Fitting an Antibody to a TRAM Domain

A proline set within a short helical stretch, with an arginine beside it, marks the site studied here on the TRAM domain of tRNA-2-methylthio-N(6)-dimethylallyladenosine synthase from Burkholderia lata. The binder is an antibody Fv, numbered sequentially along each chain. All structures and changes in binding are computed, and none has been measured.

Target: QSMVGKVERILVEGPSRKDPNELAGRTENNRVVNFPAPLASHPRLIGQMIDVKINHAYPHSLRGELVL

Starting design: VH: EVQLVQSGAEVKKPGESLKISCKGSGYTFTSYFIAWVRQMPGKGLEWMGMINPGYSYTRYSPSFQGQVTISADKSITTAYLQWSSLKASDTAMYYCARLDPDTVNAFSYWGQGTLVTVSS VL: DIVMTQTPLSSPVTLGQPASISCRSSQSLEYKPGLNVFSWLQQRPGQPPRLLIYKASDRYSGVPDRFSGSGAGTDFTLKISRVEAEDVGVYYCMQALRNPITFGGGTKVEIK

This is the structural model for those sequences.
Amino acid sequence: QSMVGKVERILVEGPSRKDPNELAGRTENNRVVNFPAPLASHPRLIGQMIDVKINHAYPHSLRGELVL
Amino acid sequence: EVQLVQSGAEVKKPGESLKISCKGSGYTFTSYFIAWVRQMPGKGLEWMGMINPGYSYTRYSPSFQGQVTISADKSITTAYLQWSSLKASDTAMYYCARLDPDTVNAFSYWGQGTLVTVSS
Amino acid sequence: DIVMTQTPLSSPVTLGQPASISCRSSQSLEYKPGLNVFSWLQQRPGQPPRLLIYKASDRYSGVPDRFSGSGAGTDFTLKISRVEAEDVGVYYCMQALRNPITFGGGTKVEIK
């Protein structure tokens, strides 16, 4: 998919329903992005705008990793 | 210096309500989970649940879901554990602890404990 | 729920001798290769728990080097190379990979 490999800025909304060590957020154009984040880091991330490098695209969501 | 200071010991009767507190200081209160841990007399540790005070997000252990309420007041940097109707089996030491990202989900900081005694 | 099984339940030890405590989890605690979301706690008599080891093998600040942790996946060990009087207490393993966070049943270390 054309978005794989790009860095997207997302608003972190909350934890993934199935994995307590994942968060989910949305791009400006409302695309859902899931990314790994250890549970203890969630309070500092939820509600923040962060950058995520997209590494997979699925029909209804994206997956990525935090940009350091 | 990070500190978690809990409210004092309580002696209660079955059926009474109770709310105990854990005041955090020395850090940004809304940036960390605060967990409650029960230790019944002579027994081990049990995680009851935790709260993200920044978004009032609470997660309970299945064993404690519906049995207690975990809440927080970020304006005074305080987390709470409360019962609407205490039972004798609630007699225990209760600790608060902060989940720490730097130790990857370990409890690096603990309160001093609040002893709750429930007897007729 | 991930079940944490500690052995032994009690470890009477002569001062200056080693102690070894095992913890087995019912599921792997590996978050990613080499990173286990596993810790050891010490509870001295009358005190709250205190963090000793995190990430299975990393000593927390202020913990003496006679304490060492090892293991990965489902099997973890805490060793005290030479037990001192201040090491008396109950030791708990803990996982925080999955909710609910769970503890082992504890191992009492005491001087015989």

At the start, heavy Phe33 and Asn52 rest against that proline, target Pro43. Heavy Leu99, Pro101 and Asn105 also lie along the helical stretch, heavy Tyr55 reaches target Ile46 and Gly47, and light Tyr31 meets the loops at target Asn21 and Pro38. Each variant is made from the best design so far, called the working design, and compared with it.

The heavy T30V variant's affinity is estimated to be close to that of the starting design. Both threonine and valine only graze target Pro43 from CDR-H1, so the lost hydroxyl probably contributes little. Threonine stays.

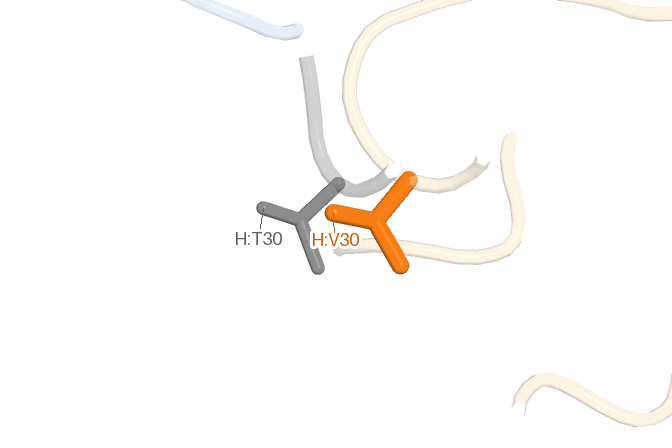
Heavy T30V, with no target residue near enough to draw; close-ups show the old side chain in gray, the new in orange and target residues in blue. In every panel, a dashed line is a polar contact in that particular model; the discussion ignores those that don't recur across predictions.

With heavy S31F and N52F, predicted binding deteriorates sharply. Heavy Ser31 skims target Pro43 and Arg44, while Asn52 in CDR-H2 sits against Pro43. The variant cannot be placed reliably on the target. Two added rings may crowd this surface, but their effects cannot be separated, and both are discarded.

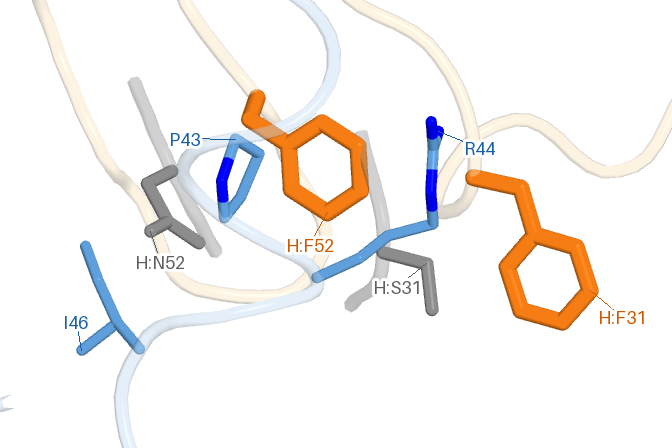
Heavy S31F and N52F with target Pro43, Arg44 and Ile46.

The heavy N52I variant's engagement with the target is predicted to fade severely. This mutation alone replaces a defined contact on target Pro43 with an uncertain binding arrangement. A branched hydrocarbon seems a poor substitute for the small polar amide, so asparagine remains.

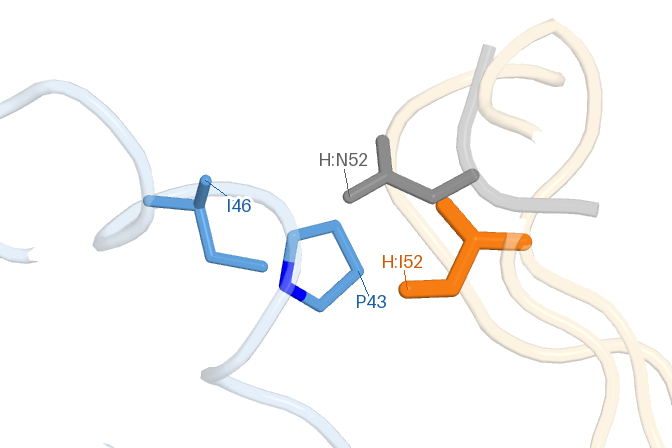
Heavy N52I with target Pro43 and Ile46.

The binder carrying heavy T30L and P101L is expected to fall far short of the working design. Heavy Thr30 is peripheral, whereas Pro101 in CDR-H3 lies against target Ala40, Ser41 and Arg44. No dependable contacts emerge for the leucines. Losing the rigid proline may loosen the loop, although the pair does not isolate that effect. Neither is kept.

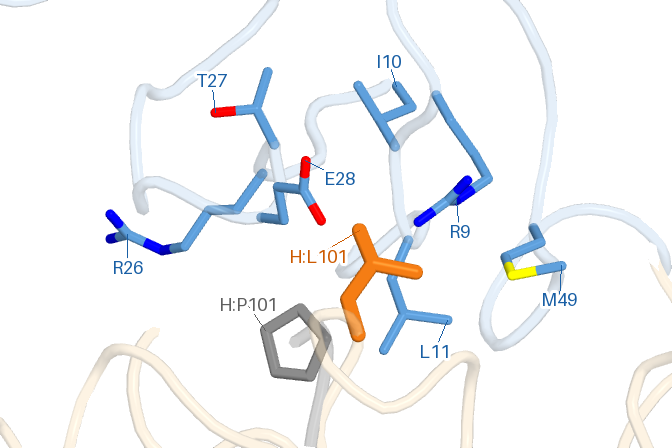
Heavy P101L, with the old binder laid onto the new pose and target residues including Arg9, Leu11, Arg26 and Glu28.

The heavy Y55L variant's affinity is estimated to be far lower than that of the working design. The CDR-H2 tyrosine covers target Ile46 and Gly47 and hydrogen bonds to their backbone. Leucine cannot make such bonds and yields no trustworthy complex. A purely nonpolar side chain may be ill suited to this exposed backbone, and the mutation is dropped.

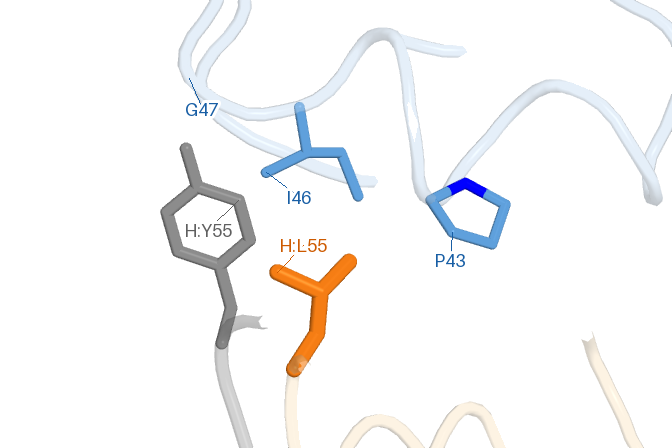
Heavy Y55L with target Pro43, Ile46 and Gly47.

With heavy Y55N and light Y31F, computed binding deteriorates greatly. The first mutation removes the ring over target Ile46 and Gly47. The second, in CDR-L1, removes the hydroxyl from a residue that hydrogen bonds to the backbone of target Ala37. The resulting structure is too uncertain to show which matters, and the starting design stands.

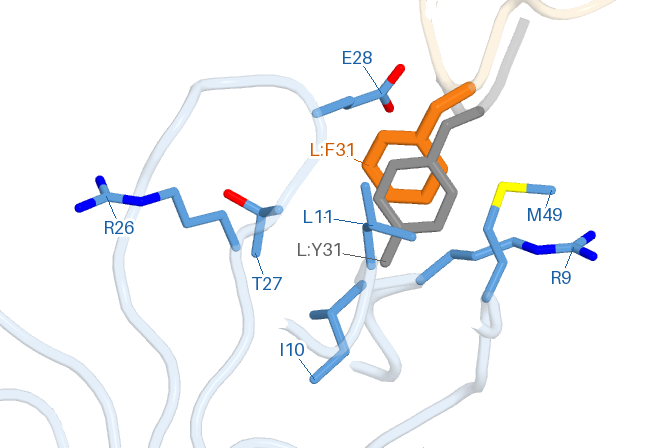
Light Y31F, with the old binder overlaid on the new pose and target residues including Arg9, Leu11, Arg26 and Glu28.

For the variant with heavy Y57D and light Y31F, modelled engagement intensifies greatly. Light Phe31 gives up the tyrosine's contact with target Asn21 and its bond to Ala37, and lies along Pro36, Ala37 and Pro38. This nonpolar run plausibly suits a plain aromatic ring. Heavy Asp57 in CDR-H2 keeps the contact with target Pro15, and nearby heavy Arg59 gains hydrogen bonds to target His42 and the Pro20 backbone.

Both mutations enter the working design. Because light Y31F also appears in the preceding variant, its partner evidently matters, and neither mutation can take sole credit.

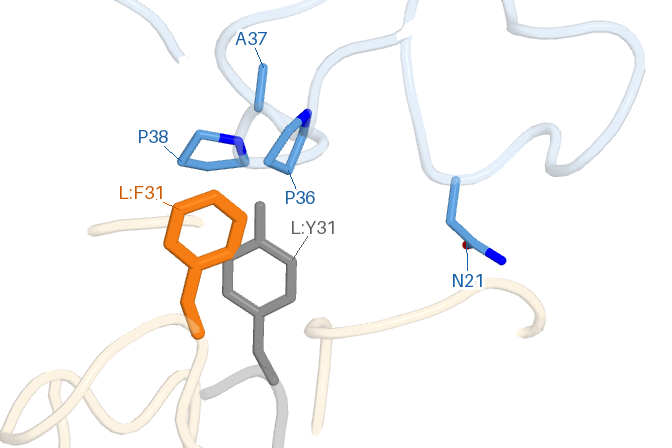
Light Y31F with target Asn21, Pro36, Ala37 and Pro38.

The binder carrying heavy N52V and light F31I is predicted to underperform the working design by a wide margin. Branched aliphatic groups replace the amide on target Pro43 and the ring on Pro36 through Pro38, and no reliable arrangement results. This echoes heavy N52I, though losing the ring may also contribute. Both mutations are set aside.

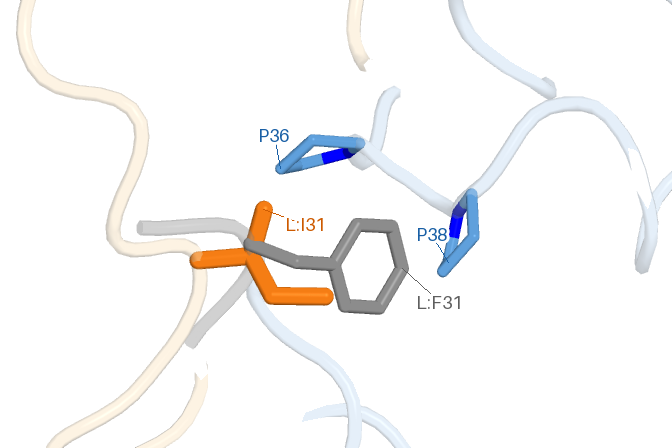
Light F31I with target Pro36 and Pro38, the old binder superimposed on the new pose.

With heavy Y55N and T103D, affinity is estimated to be higher than that of the working design. Heavy Asn55 only brushes target Pro15 and Ile46, where tyrosine pressed against Ile46, and heavy position 103 makes no lasting contact before or after. Its CDR-H3 neighbor Asp102, however, gains a salt bridge to target Arg44. Heavy Arg59 loses its bond to target His42 and settles against Pro20.

The benefit may therefore be indirect, arising from how the loops present unchanged residues. Both mutations are carried forward. Heavy Y55N has now appeared in a losing pair and a winning one, which shows the risk of judging a mutation from one combination.

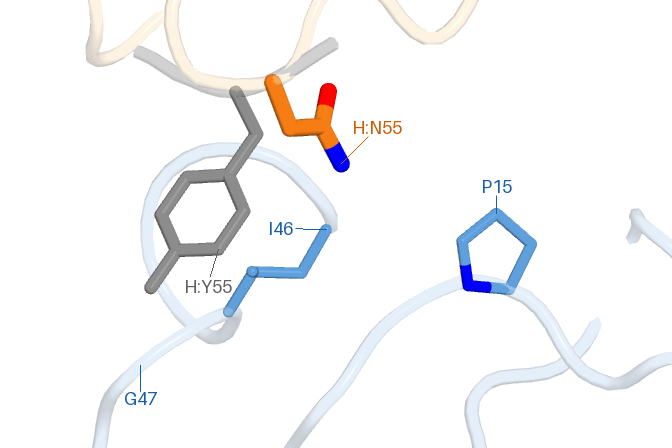
Heavy Y55N with target Pro15, Ile46 and Gly47.

With heavy R59T and N105M, predicted binding deteriorates. Threonine in CDR-H2 loses the arginine's packing and backbone hydrogen bond at target Pro20. Methionine in CDR-H3 meets target Pro38 more fully than asparagine does, and other residues close in on target Leu39. The added nonpolar contact apparently fails to repay the loss, and the pair is rejected.

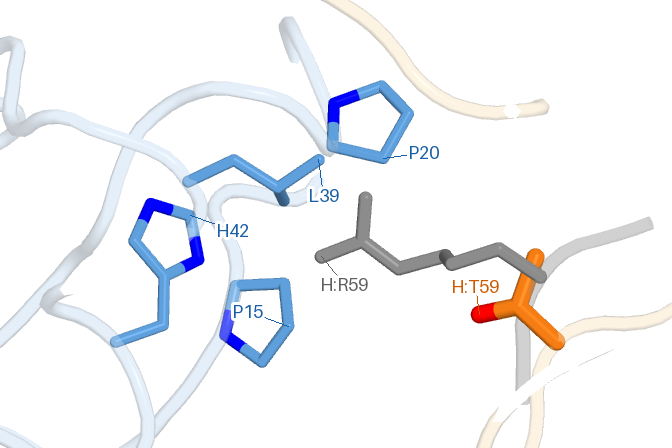
Heavy R59T with target Pro15, Pro20, Leu39 and His42.

For the variant with heavy P101Q and light K32Y, engagement is expected to remain steady. Glutamine preserves the proline's contacts with target Ala40 and Arg44, adds Ser41 and hydrogen bonds to Arg44. The CDR-L1 tyrosine rests on target Leu68, which lysine scarcely reaches. Greater loop flexibility may offset these additions. Neither is retained.

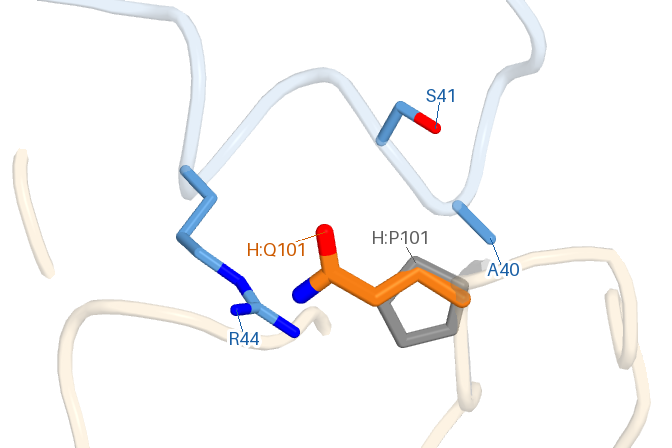
Heavy P101Q with target Ala40, Ser41 and Arg44.

The binder carrying heavy S31D and V104I matches the working design in computed binding. Aspartate turns a glancing CDR-H1 contact into a salt bridge with target Arg44, while heavy position 104 has no stable contact with either side chain. Elsewhere, light Arg98 loses its salt bridge to target Asp19. The changes may cancel, and the working design stands.

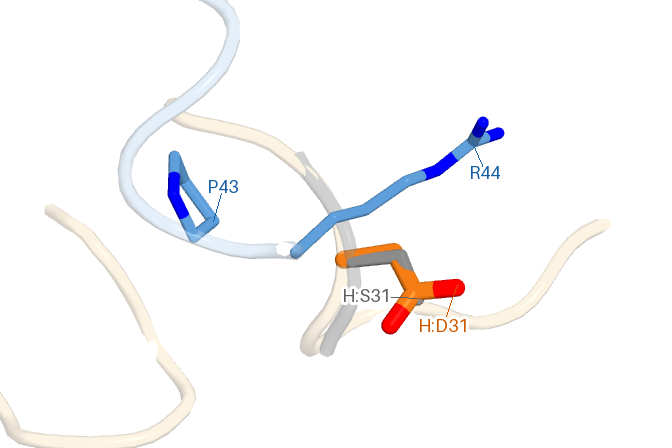
Heavy S31D with target Pro43 and Arg44.

The light N99S variant's affinity is estimated to be slightly higher than that of the working design. This CDR-L3 residue hydrogen bonds to target Asn21 through its own backbone, so the bond survives the shorter side chain. The contacts do not explain the small gain. Serine is carried forward.

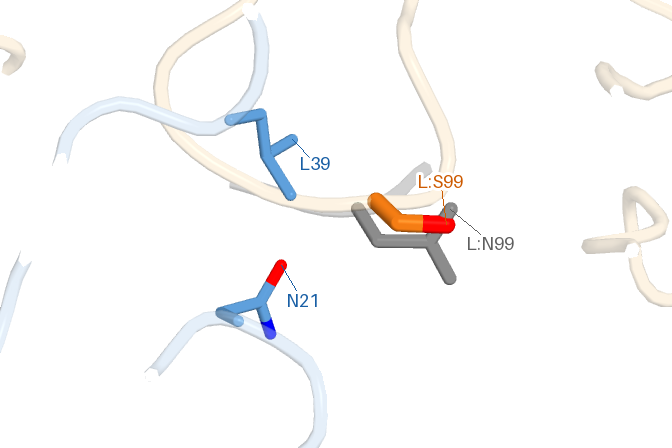
Light N99S with target Asn21 and Leu39.

With heavy R59L and N105R, modelled binding deteriorates steeply. Leucine still touches target Pro20 but cannot supply the arginine's hydrogen bond, and heavy Arg105 loses even the faint contacts with target Pro38 and Ala40. The binder shifts, parting heavy Asn52 from target Pro43 and heavy Asp102 from target Arg44. The pair is discarded. Both variants lacking heavy Arg59 fare poorly, which suggests that its bond matters, but both also alter heavy position 105.

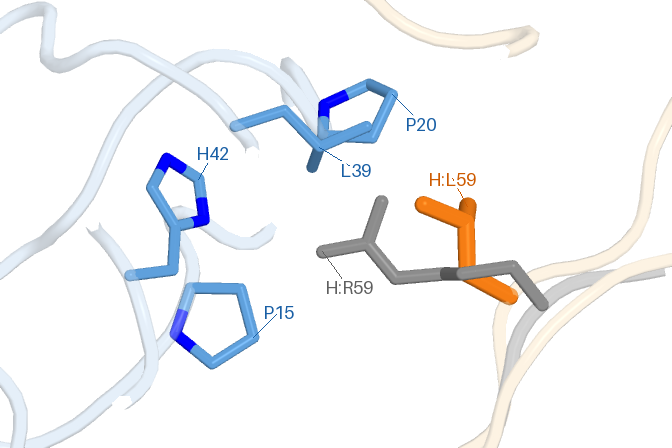
Heavy R59L with target Pro15, Pro20, Leu39 and His42.

The light S99A variant's engagement is predicted to hold steady. Alanine makes the same backbone bond to target Asn21, so the serine hydroxyl appears dispensable. Extra contact with target Leu39 from heavy Met50 and light Ile101 brings no evident advantage, and serine stays.

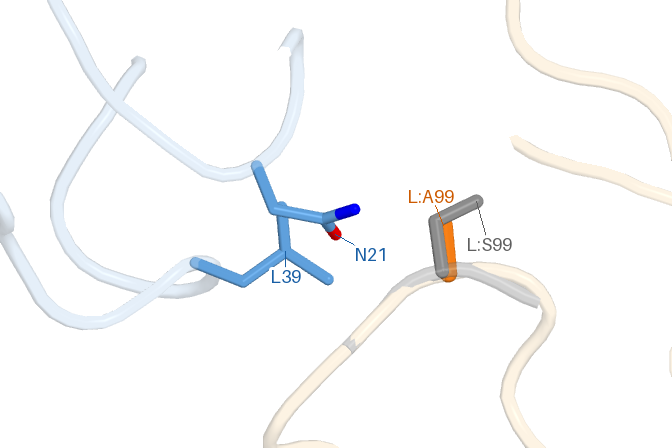
Light S99A with target Asn21 and Leu39.

The binder carrying heavy S31D and light S99L is expected to underperform the working design. Leucine keeps the backbone bond to target Asn21 and also reaches Leu39. Heavy Asp31 again pairs with target Arg44, but heavy Asp102 loses its own bridge to that residue, and heavy Arg59 loses its packing against target Pro20. The aspartates may compete for one arginine, or the larger leucine may disturb the fit. Neither mutation is kept.

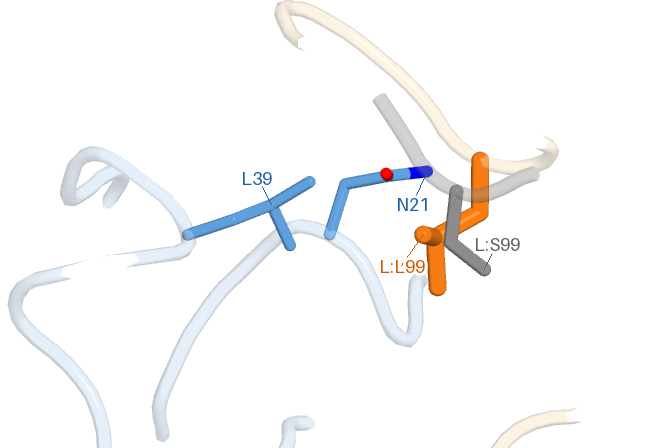
Light S99L with target Asn21 and Leu39.

The heavy N105V variant's affinity is estimated to be lower than that of the working design. Valine, like asparagine, only skims target Pro38 and Ala40, while heavy Met50 and Leu99 gain contact with target Leu39. These contacts leave the decline unexplained. Asparagine remains, and the result cautions against blaming the earlier paired losses on heavy position 59 alone.

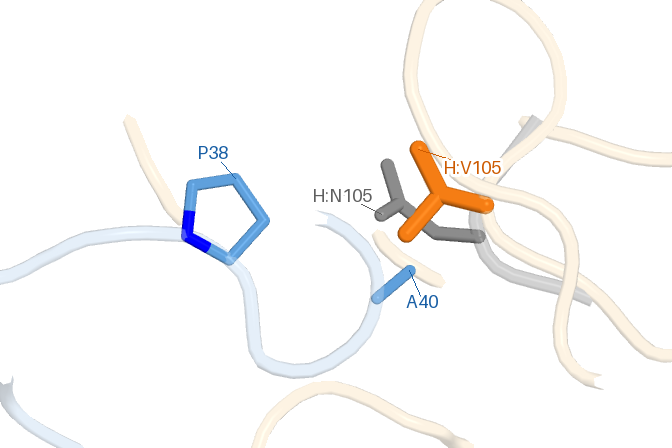
Heavy N105V with target Pro38 and Ala40.

With light R98Y, predicted binding holds steady. The CDR-L3 arginine forms a salt bridge with target Asp19 and leans on Asn21, whereas tyrosine only grazes Asn21 and Leu39. New packing on target Leu39 by heavy Met50 and Leu99 may compensate, or the bridge may be worth little. Arginine stays.

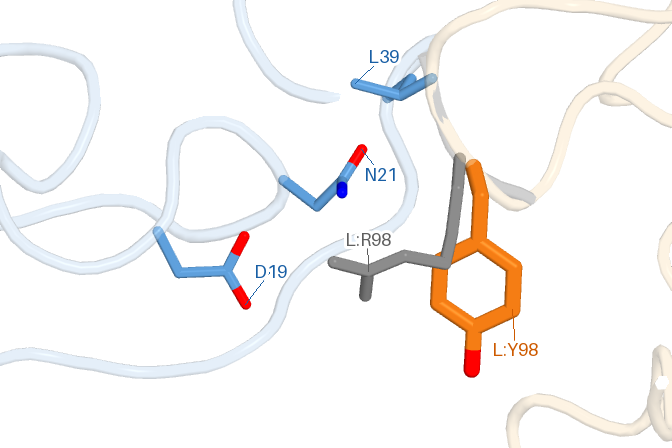
Light R98Y with target Asp19, Asn21 and Leu39.

The best design of the series carries heavy Y55N, Y57D and T103D with light Y31F and N99S. It is predicted to bind far better than the start, and its interface is modelled with confidence.

Final design: VH: EVQLVQSGAEVKKPGESLKISCKGSGYTFTSYFIAWVRQMPGKGLEWMGMINPGNSDTRYSPSFQGQVTISADKSITTAYLQWSSLKASDTAMYYCARLDPDDVNAFSYWGQGTLVTVSS VL: DIVMTQTPLSSPVTLGQPASISCRSSQSLEFKPGLNVFSWLQQRPGQPPRLLIYKASDRYSGVPDRFSGSGAGTDFTLKISRVEAEDVGVYYCMQALRSPITFGGGTKVEIK

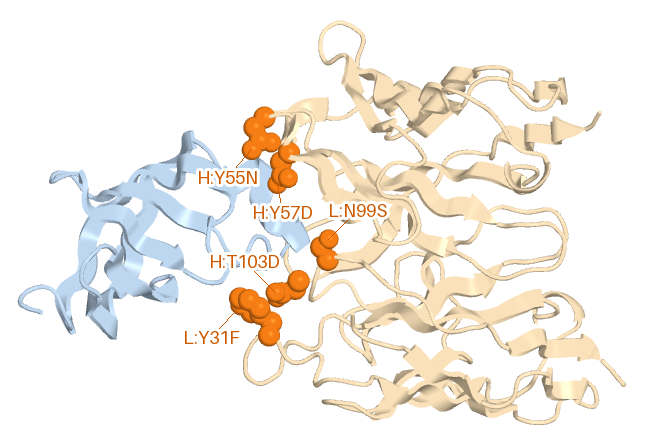
The final complex, with the target pale blue, the binder pale orange and side chains that differ from the start as orange spheres.

The predictions favor a binder that fits closely over this target's prolines and places polar contacts around them. Light position 31 suits an aromatic ring along target Pro36 through Pro38, specifically phenylalanine when accompanied by heavy Asp57. On the helical stretch, aromatic heavy Phe33 covers target Leu39 and Pro43, the small amide of heavy Asn52 adjoins Pro43, and nonpolar heavy Leu99 and Pro101 meet target Ala40. Around this core, heavy Arg59 offers a long hydrogen bond donor to the backbone of target Pro20, and acidic heavy Asp102 pairs with target Arg44. Light position 99 reaches target Asn21 through its backbone and does well with serine or alanine, while the bridge from light Arg98 to target Asp19 appears replaceable.

The predictions disfavor hydrophobic replacements for heavy Asn52 or Asn105 and leucine at heavy position 55. With less certainty, they also disfavor leucine at heavy position 101 and the removal of heavy Arg59. Variants that add packing on target Leu39 or another partner for target Arg44 show no predicted gain, so a new contact is best weighed against those it may displace.